# Substitutions in a minibinder against a DUF123 domain-containing protein

The target was a DUF123 domain-containing protein from the Asgard group.

Target sequence: MKGVYALVIQIEQNLTSTIGALGEIGFRKGIWIYVGSAMGAGSTNLENRISRHFGDEKTVHWHIDYLLKTNAIPLRVVWAESDQTAECDLAEEMKKSPLFVAGPRGFGASDCSRGCGTHLFRFAGSDNLERSIQEILSNLGLTPVMTEKDNTVVRNLPN

Starting binder sequence: QRILSPLELKQMGLQLRFQPSMIRIARKKVGTKGPKGRAVRRAARNHRRAMRQYRRYLRLAAAQ

This is the structural model for those sequences.
Amino acid sequence: MKGVYALVIQIEQNLTSTIGALGEIGFRKGIWIYVGSAMGAGSTNLENRISRHFGDEKTVHWHIDYLLKTNAIPLRVVWAESDQTAECDLAEEMKKSPLFVAGPRGFGASDCSRGCGTHLFRFAGSDNLERSIQEILSNLGLTPVMTEKDNTVVRNLPN
Amino acid sequence: QRILSPLELKQMGLQLRFQPSMIRIARKKVGTKGPKGRAVRRAARNHRRAMRQYRRYLRLAAAQ
């Protein structure tokens, strides 16, 4: 399946990590959101990309892999099937929202031709994180779905 | 059980299309042993239960 996603990540204590060519980056304690897409087939499809983020993958391919090798905890993903890339559209909408604070410049945005600045955000709100992401995806004309890390719970999706 | 909206049914159907691929990928990576292997087997059982529940929701929606 092809699509776009927002990976919800918990950072329990302030941390610093080397993020490839971006160098040493500090990450404040809180809830972080990584925006990505998977427009390939087979190993580069949506299911494989998301499973890789939740797994114990040792090989580093993307900026997010450096962060996920720390004590950062991927919790869940809000995703949507899409035949067209919407990664930059989602990142731009998150940048515009007062609920999200832009993360480190250049994070996950090396292939972005729109100059999005970053595809990593920190949640600055108090509640309704997943609903806010779902509303953004719905406003982009997509059908949002939420998937928990371990897939042990099938949830009725919100309105 | 209540009748799900067309949107809720679409979202549930997409979730259930997605889960088998994640379960297969997880099984390939962690195998069948230990706590991670048990978690994958539990996810597979939960998926089969959810498929039965989804088919029930589809029947309820067809009955209006």
């Amino acid at each position: 399946m092809k699509g776009v996603y927002a990976l919800v990540i918990q950072i329990e204590q302030n941390l610093t990590s080397t993020i490839g060519a971006l160098g040493e980056i500090g990450f404040r304690k809180g809830i972080w959101i990584y925006v990505g897409s998977a427009m390939g087939a087979g190993s580069t499809n949506l299911e494989n990309r998301i499973s890789r983020h939740f797994g114990d993958e040792k090989t580093v391919h993307w900026h997010i892999d450096y962060l996920l090798k720390t004590n950062a905890i991927p919790l869940r993903v809000v995703w949507a099937e899409s035949d067209q890339t919407a990664e930059c559209d989602l990142a731009e909408e998150m940048k515009k929202s007062p609920l999200f604070v832009a993360g480190p410049r250049g994070f996950g945005a090396s292939d972005c031709s729109r100059g999005c600045g970053t595809h990593l955000f920190r949640f600055a709100g108090s509640d309704n994180l997943e609903r806010s992401i779902q509303e953004i995806l719905s406003n982009l004309g997509l059908t949002p779905v939420m998937t928990e890390k371990d897939n042990t719970v099938v949830r009725n999706l919100p309105n | 059980q209540r009748i799900l909206s067309p949107l809720e049914l679409k979202q549930m159907g997409l979730q259930l299309r997605f889960q088998p691929s994640m379960i297969r990928i997880a099984r390939k990576k962690v195998g069948t042993k230990g706590p991670k292997g048990r978690a994958v087997r539990r996810a597979a059982r939960n998926h089969r239960r959810a498929m039965r529940q989804y088919r029930r929701y589809l029947r309820l929606a067809a009955a209006q």

All structures described here were computed rather than measured, so every effect on binding is a prediction.

## Step 1: Leu4Phe, Met12Phe and Leu16Met

The predicted affinity of the Leu4Phe, Met12Phe, Leu16Met variant increased over that of the starting design. In the binder's N-terminal loop, Leu4 had made no lasting contact, whereas Phe4 rested on target Pro158. In helix 1, Met12 had only grazed target Leu157, and Phe12 packed against it. Neither residue at position 16 engaged the target steadily. Binder Arg2 also gained contact with target Pro158, and binder Met22 with target Glu47. Aromatic cover for the target's C-terminal loop may explain the gain, although no single substitution could be credited. All three were carried forward as the baseline.

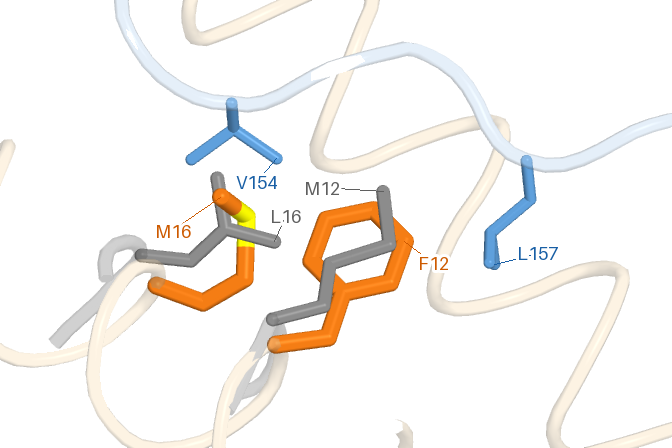
Met12Phe and Leu16Met near target Val154 and Leu157, with old side chains in gray, new ones in orange and target residues in blue. These views use one predicted model apiece and draw its polar contacts as dashes; a bond that most other predictions lack is treated as absent in the text.

## Step 2: Met22Phe

With Met22Phe, modelled binding dropped sharply. Met22, in binder helix 1, had lain against Glu47, Ile50 and Ser51 of a target helix, but the variant could not be placed reliably. A rigid ring may not fit where flexible methionine did. Met22 was retained.

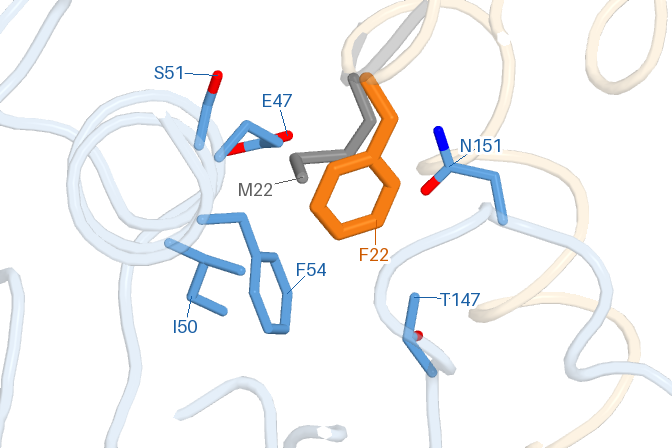
Met22Phe laid onto the earlier pose, with target Glu47, Ile50, Ser51 and Phe54.

## Step 3: Gln19Met

The Gln19Met variant was predicted to engage the target less strongly than the baseline did. Gln19, in binder helix 1, had brushed target Thr147, Asn151 and Thr152, while Met19 settled against Thr152. These polar surroundings may suit an amide better than a hydrophobic side chain, despite the closer contact. Gln19 was kept.

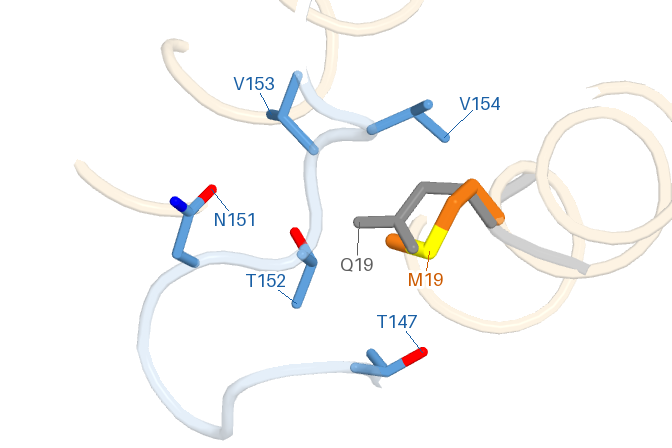
Gln19Met beside target Thr147, Asn151, Thr152, Val153 and Val154.

## Step 4: Gln11Asp

The computed affinity of the Gln11Asp variant decreased greatly. Gln11, in binder helix 1, had hydrogen-bonded to the backbone of target Pro144 and leaned on target Val145. With Asp11, the binding mode became uncertain. Aspartate is shorter and lacks a side-chain hydrogen-bond donor, so it probably could not reproduce that bond. The substitution was discarded.

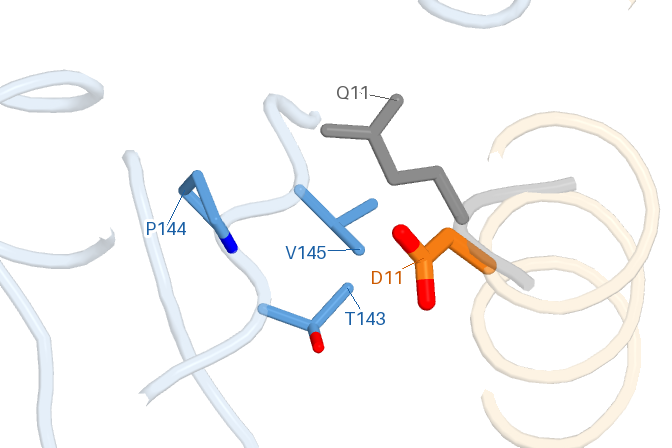
Gln11Asp laid onto the earlier pose, with target Thr143, Pro144 and Val145.

## Step 5: Gln15His, Gln19Glu and Met22Asn

When Gln15His, Gln19Glu and Met22Asn were combined in binder helix 1, modelled binding fell steeply. Gln15 had contacted target Val154, Gln19 had skirted target Thr147, Asn151 and Thr152, and Met22 had covered target Glu47, Ile50 and Ser51. No dependable complex emerged. The new ring, the added charge or the loss of methionine's nonpolar surface could each have contributed, and none was kept.

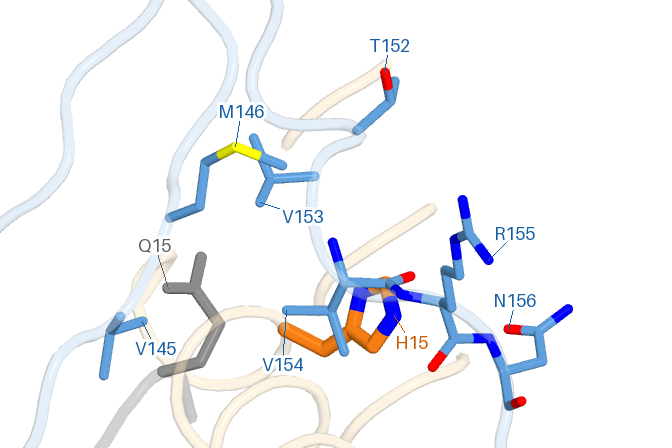
Gln15His laid onto the earlier pose, with target Val145, Met146 and Thr152 through Asn156.

## Step 6: Ser21Thr

The Ser21Thr variant was expected to bind about as strongly as the baseline. In binder helix 1, Thr21 preserved serine's contact with target Glu47 and also reached target Asn48. Neighbouring binder Met22 exchanged target Glu47 for target Phe54. The site apparently had room for an extra methyl group without benefiting from it, and Ser21 stayed.

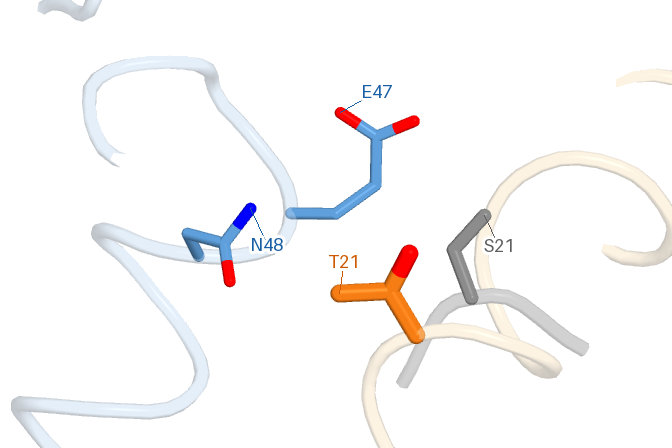
Ser21Thr beside target Glu47 and Asn48.

## Step 7: Arg2Ala

The predicted affinity of the Arg2Ala variant was essentially maintained. In the binder's N-terminal loop, Ala2 touched target Pro158 as Arg2 had, suggesting that this contact needed neither length nor positive charge. The baseline was unchanged.

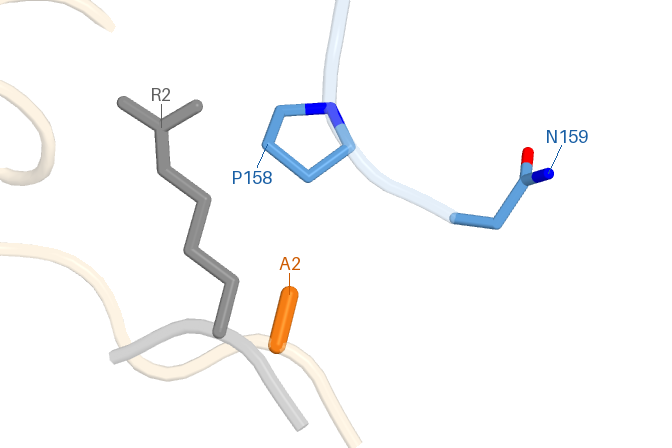
Arg2Ala near target Pro158 and Asn159.

## Step 8: Lys29His

On introducing Lys29His, modelled binding declined. Lys29, in binder helix 1, had made only glancing contact with target Ser51 and Arg52, whereas His29 lay against target Asp56. Binder Met22 again traded target Glu47 for target Phe54, but that exchange had been harmless in step 6. The contacts did not explain the decline, and Lys29 was retained.

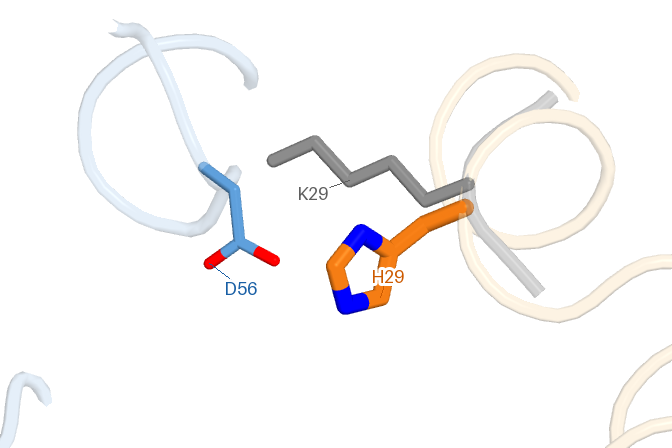
Lys29His near target Asp56, with the old binder laid onto the new pose.

## Step 9: Tyr54Met

The Tyr54Met variant was predicted to engage the target far less strongly than the baseline did. Tyr54, in binder helix 2, had no persistent target contact, yet its replacement left the complex without a reliable arrangement. No lost interface contact accounted for this, though the ring may have supported the binder's own fold. Tyr54 was kept.

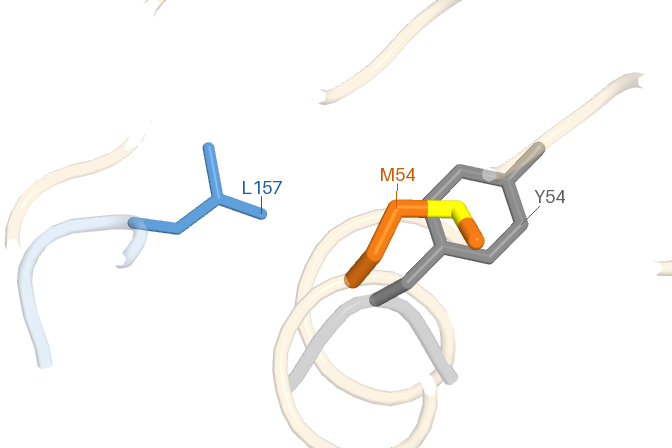
Tyr54Met laid onto the earlier pose, with target Leu157.

## Step 10: Ala43Lys

The computed affinity of the Ala43Lys variant decreased markedly. Ala43, in binder helix 2, had made no steady contact, whereas Lys43 reached target Thr152, and binder Met22 lost touch with target Glu47. These changes alone did not explain so large a loss; a long, charged side chain may have crowded the space beside the target loop. Ala43 remained.

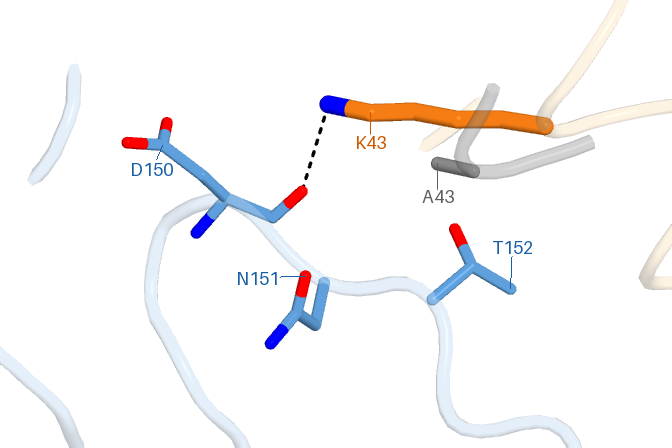
Ala43Lys near target Asp150, Asn151 and Thr152.

## Step 11: Gln19Asp

With Gln19Asp, modelled binding dropped heavily. Binder Gln19 had only lightly touched target Thr147, Asn151 and Thr152, but the aspartate variant had no trustworthy placement. A negative charge may be unwelcome near target Glu47, and aspartate also favors helices less than glutamine does. Together with steps 3 and 5, this suggested a preference for a neutral, polar side chain. Gln19 stayed.

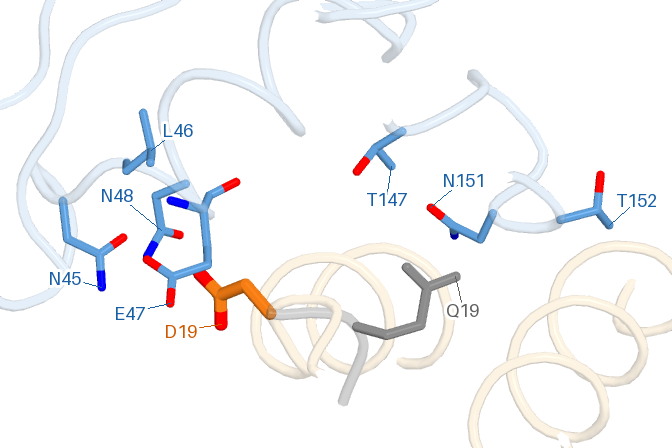
Gln19Asp laid onto the earlier pose, with target Glu47, Thr147, Asn151 and Thr152 among the residues drawn.

## Step 12: Phe18Leu, Asn46Asp and Tyr54Asp

The Phe18Leu, Asn46Asp, Tyr54Asp variant was expected to bind much less strongly than the baseline. Phe18, in binder helix 1, had nestled among target Met1, Glu47, Ile50, Trp79 and Thr147. In helix 2, Asn46 had grazed target Thr152, and Tyr54 had lacked a steady partner. The variant's position was unresolved. Leucine might underfill the Phe18 site, but replacing Tyr54 alone had already been damaging, so the cause could not be assigned. All three substitutions were discarded.

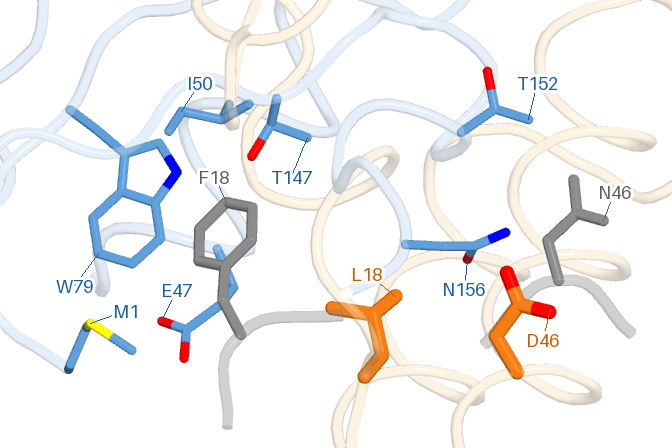
Phe18Leu and Asn46Asp laid onto the earlier pose, with target Met1, Glu47, Ile50, Trp79, Thr147, Thr152 and Asn156.

## Step 13: Leu14Met

The predicted affinity of the Leu14Met variant decreased sharply. Leu14, in binder helix 1, had fitted against target Trp79, Glu81, Thr143 and Val145, mostly strand residues. With methionine, no convincing complex was obtained. As both side chains are hydrophobic, leucine's compact, branched shape probably mattered. It was retained.

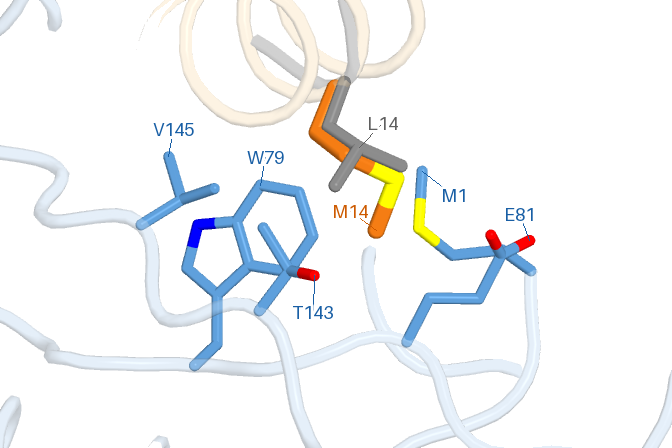
Leu14Met laid onto the earlier pose, with target Met1, Trp79, Glu81, Thr143 and Val145.

## Step 14: Lys36Leu

After Lys36Leu, modelled binding fell substantially. Lys36, in binder helix 2, had formed a salt bridge with Asp56 in a target loop, and the variant could not be positioned with confidence. Leucine cannot pair with a carboxylate, which offered a plausible explanation. Lys36 was kept.

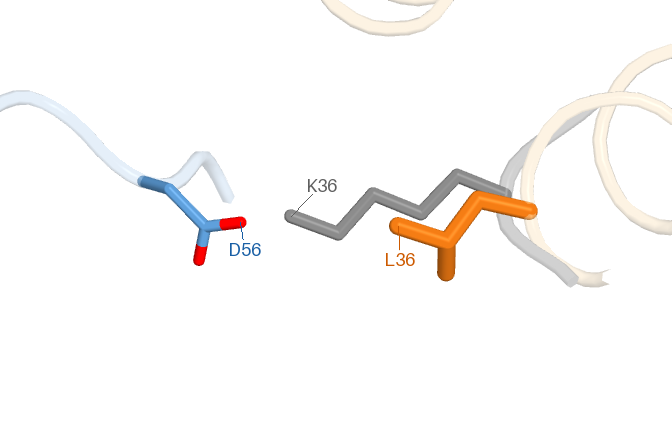
Lys36Leu laid onto the earlier pose, with target Asp56.

## Step 15: Leu7Phe

The Leu7Phe variant was predicted to engage the target more strongly than the baseline did. Leu7, early in binder helix 1, had scarcely reached target Thr143, whereas Phe7 lay against both Thr143 and Pro144. Aromatic rings pack well with proline, and the larger side chain probably closed a gap at this edge of the interface. The variant became the baseline.

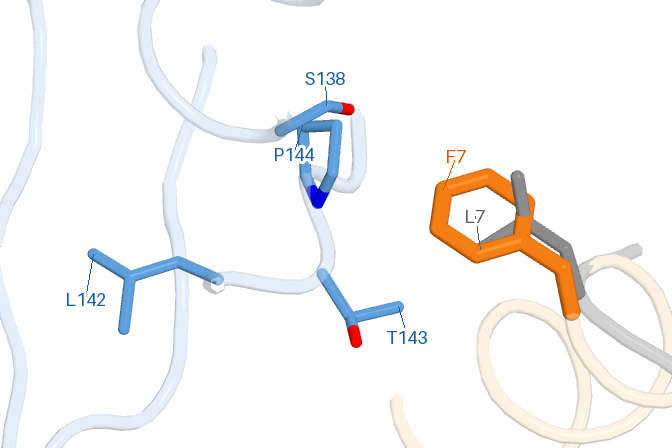
Leu7Phe beside target Ser138, Leu142, Thr143 and Pro144.

## Step 16: Tyr57His

The computed affinity of the Tyr57His variant increased. Tyr57, in binder helix 2, had rested on target Pro158. His57 instead contacted target Leu157 and hydrogen-bonded to the Pro158 backbone, while binder Gln53 also came to lie against Leu157. The smaller, polar ring may have let helix 2 settle against the target's C-terminal loop. His57 was carried into the new baseline.

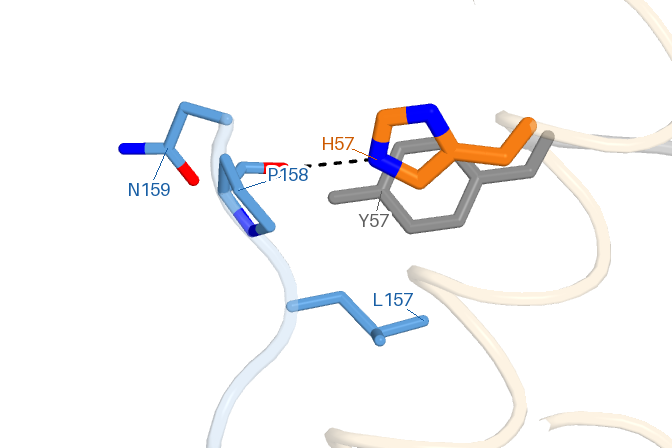
Tyr57His near target Leu157, Pro158 and Asn159.

## Step 17: Phe12Met

With Phe12Met, which restored the starting residue, modelled binding held roughly steady. Binder position 12 lost its contact with target Leu157, and the pose shifted. Binder Phe4 parted from target Pro158, and binder Gln53 and His57 no longer packed against Leu157. Meanwhile, binder Gln19 hydrogen-bonded to the backbone of target Asn151, and binder Ala26 and Ala43 met target Val153. These gains may have offset the losses, so Phe12 appeared dispensable in this background, although it was retained.

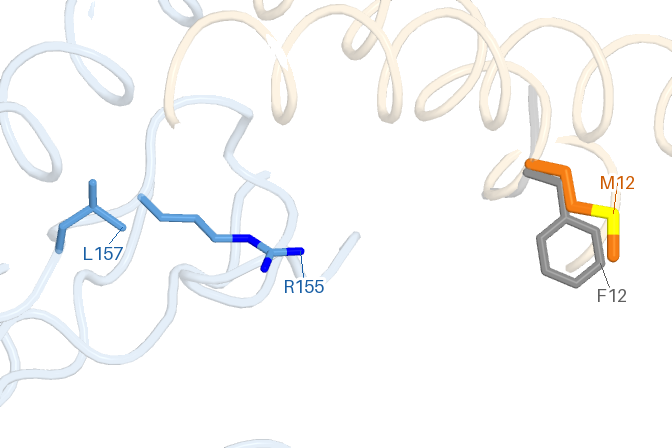
Phe12Met near target Arg155 and Leu157.

## Step 18: Pro20Ala

The Pro20Ala variant was expected to bind about as well as the baseline. Neither residue at this site in binder helix 1 touched the target steadily. Elsewhere, binder Phe12, Arg17 and Asn46 gained contacts with target Pro158, Met1 and Val154, respectively, while binder His57 lost target Leu157. Although alanine usually suits helices better than proline, no advantage was evident, and Pro20 stayed.

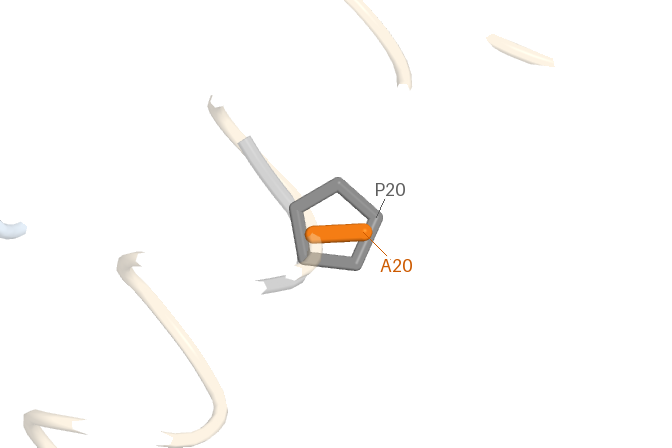
Pro20Ala, with no target residue close enough to be drawn.

## Step 19: Arg42Lys

The predicted affinity of the Arg42Lys variant was little changed. Neither side chain made lasting target contact from binder helix 2, and preserving the positive charge probably made the exchange mild. Arg42 was kept.

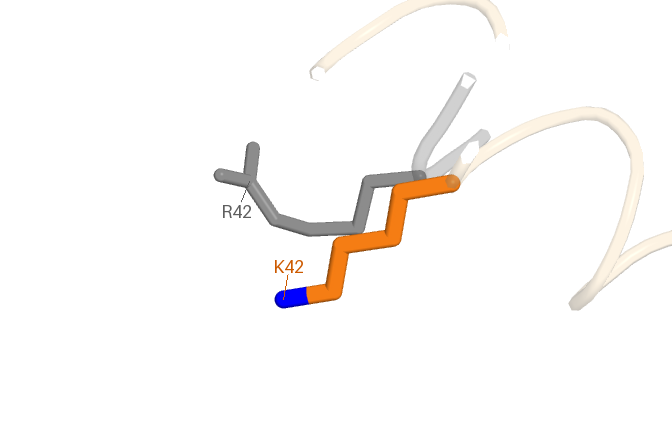
Arg42Lys, with no target residue near enough to be shown.

## Final design

The best design was the step 16 variant, carrying Leu4Phe, Leu7Phe, Met12Phe, Leu16Met and Tyr57His. It was predicted to bind far more strongly than the starting design, and its interface was modelled with confidence.

Final binder sequence: QRIFSPFELKQFGLQMRFQPSMIRIARKKVGTKGPKGRAVRRAARNHRRAMRQYRRHLRLAAAQ

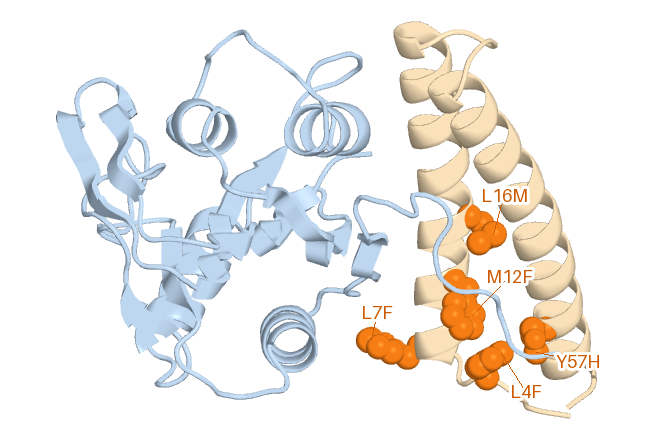
The final complex, with the target in pale blue, the binder in pale orange and side chains that differ from the start as orange spheres.

## What the predictions favored for this target

Binder helix 1 carried the core of the interface. The predictions favored branched Leu14 against target Trp79 and Val145, flexible Met22 against the target helix bearing Glu47 and Ser51, and the Gln11 amide at the backbone of target Pro144. Neutral, polar Gln19 was also preferred, and in the final model it hydrogen-bonded to the backbone of target Val154. Binder Phe18 lay among target Met1, Ile50 and Trp79, binder Arg17 paired with target Glu81, and binder Ile25 rested on the target helix, although none was tested alone.

Predicted gains came at the edges, from an aromatic residue at binder position 7 over target Thr143 and Pro144, and a small, hydrogen-bonding ring at binder position 57 beside target Leu157 and Pro158. Binder Phe4 and Phe12 covered the same C-terminal loop, but their benefit was seen only jointly with Met16. Binder positions 2, 20, 21 and 42 tolerated the substitutions tried.

Within the binder, the predictions disfavored aspartate at 11 or 19, methionine at 14 or 19, phenylalanine at 22, histidine at 29 and lysine at 43. They also favored keeping Lys36 and Tyr54, although neither made a steady target contact in the final model. An added contact did not by itself improve predicted binding, and a residue without one was not necessarily safe to replace.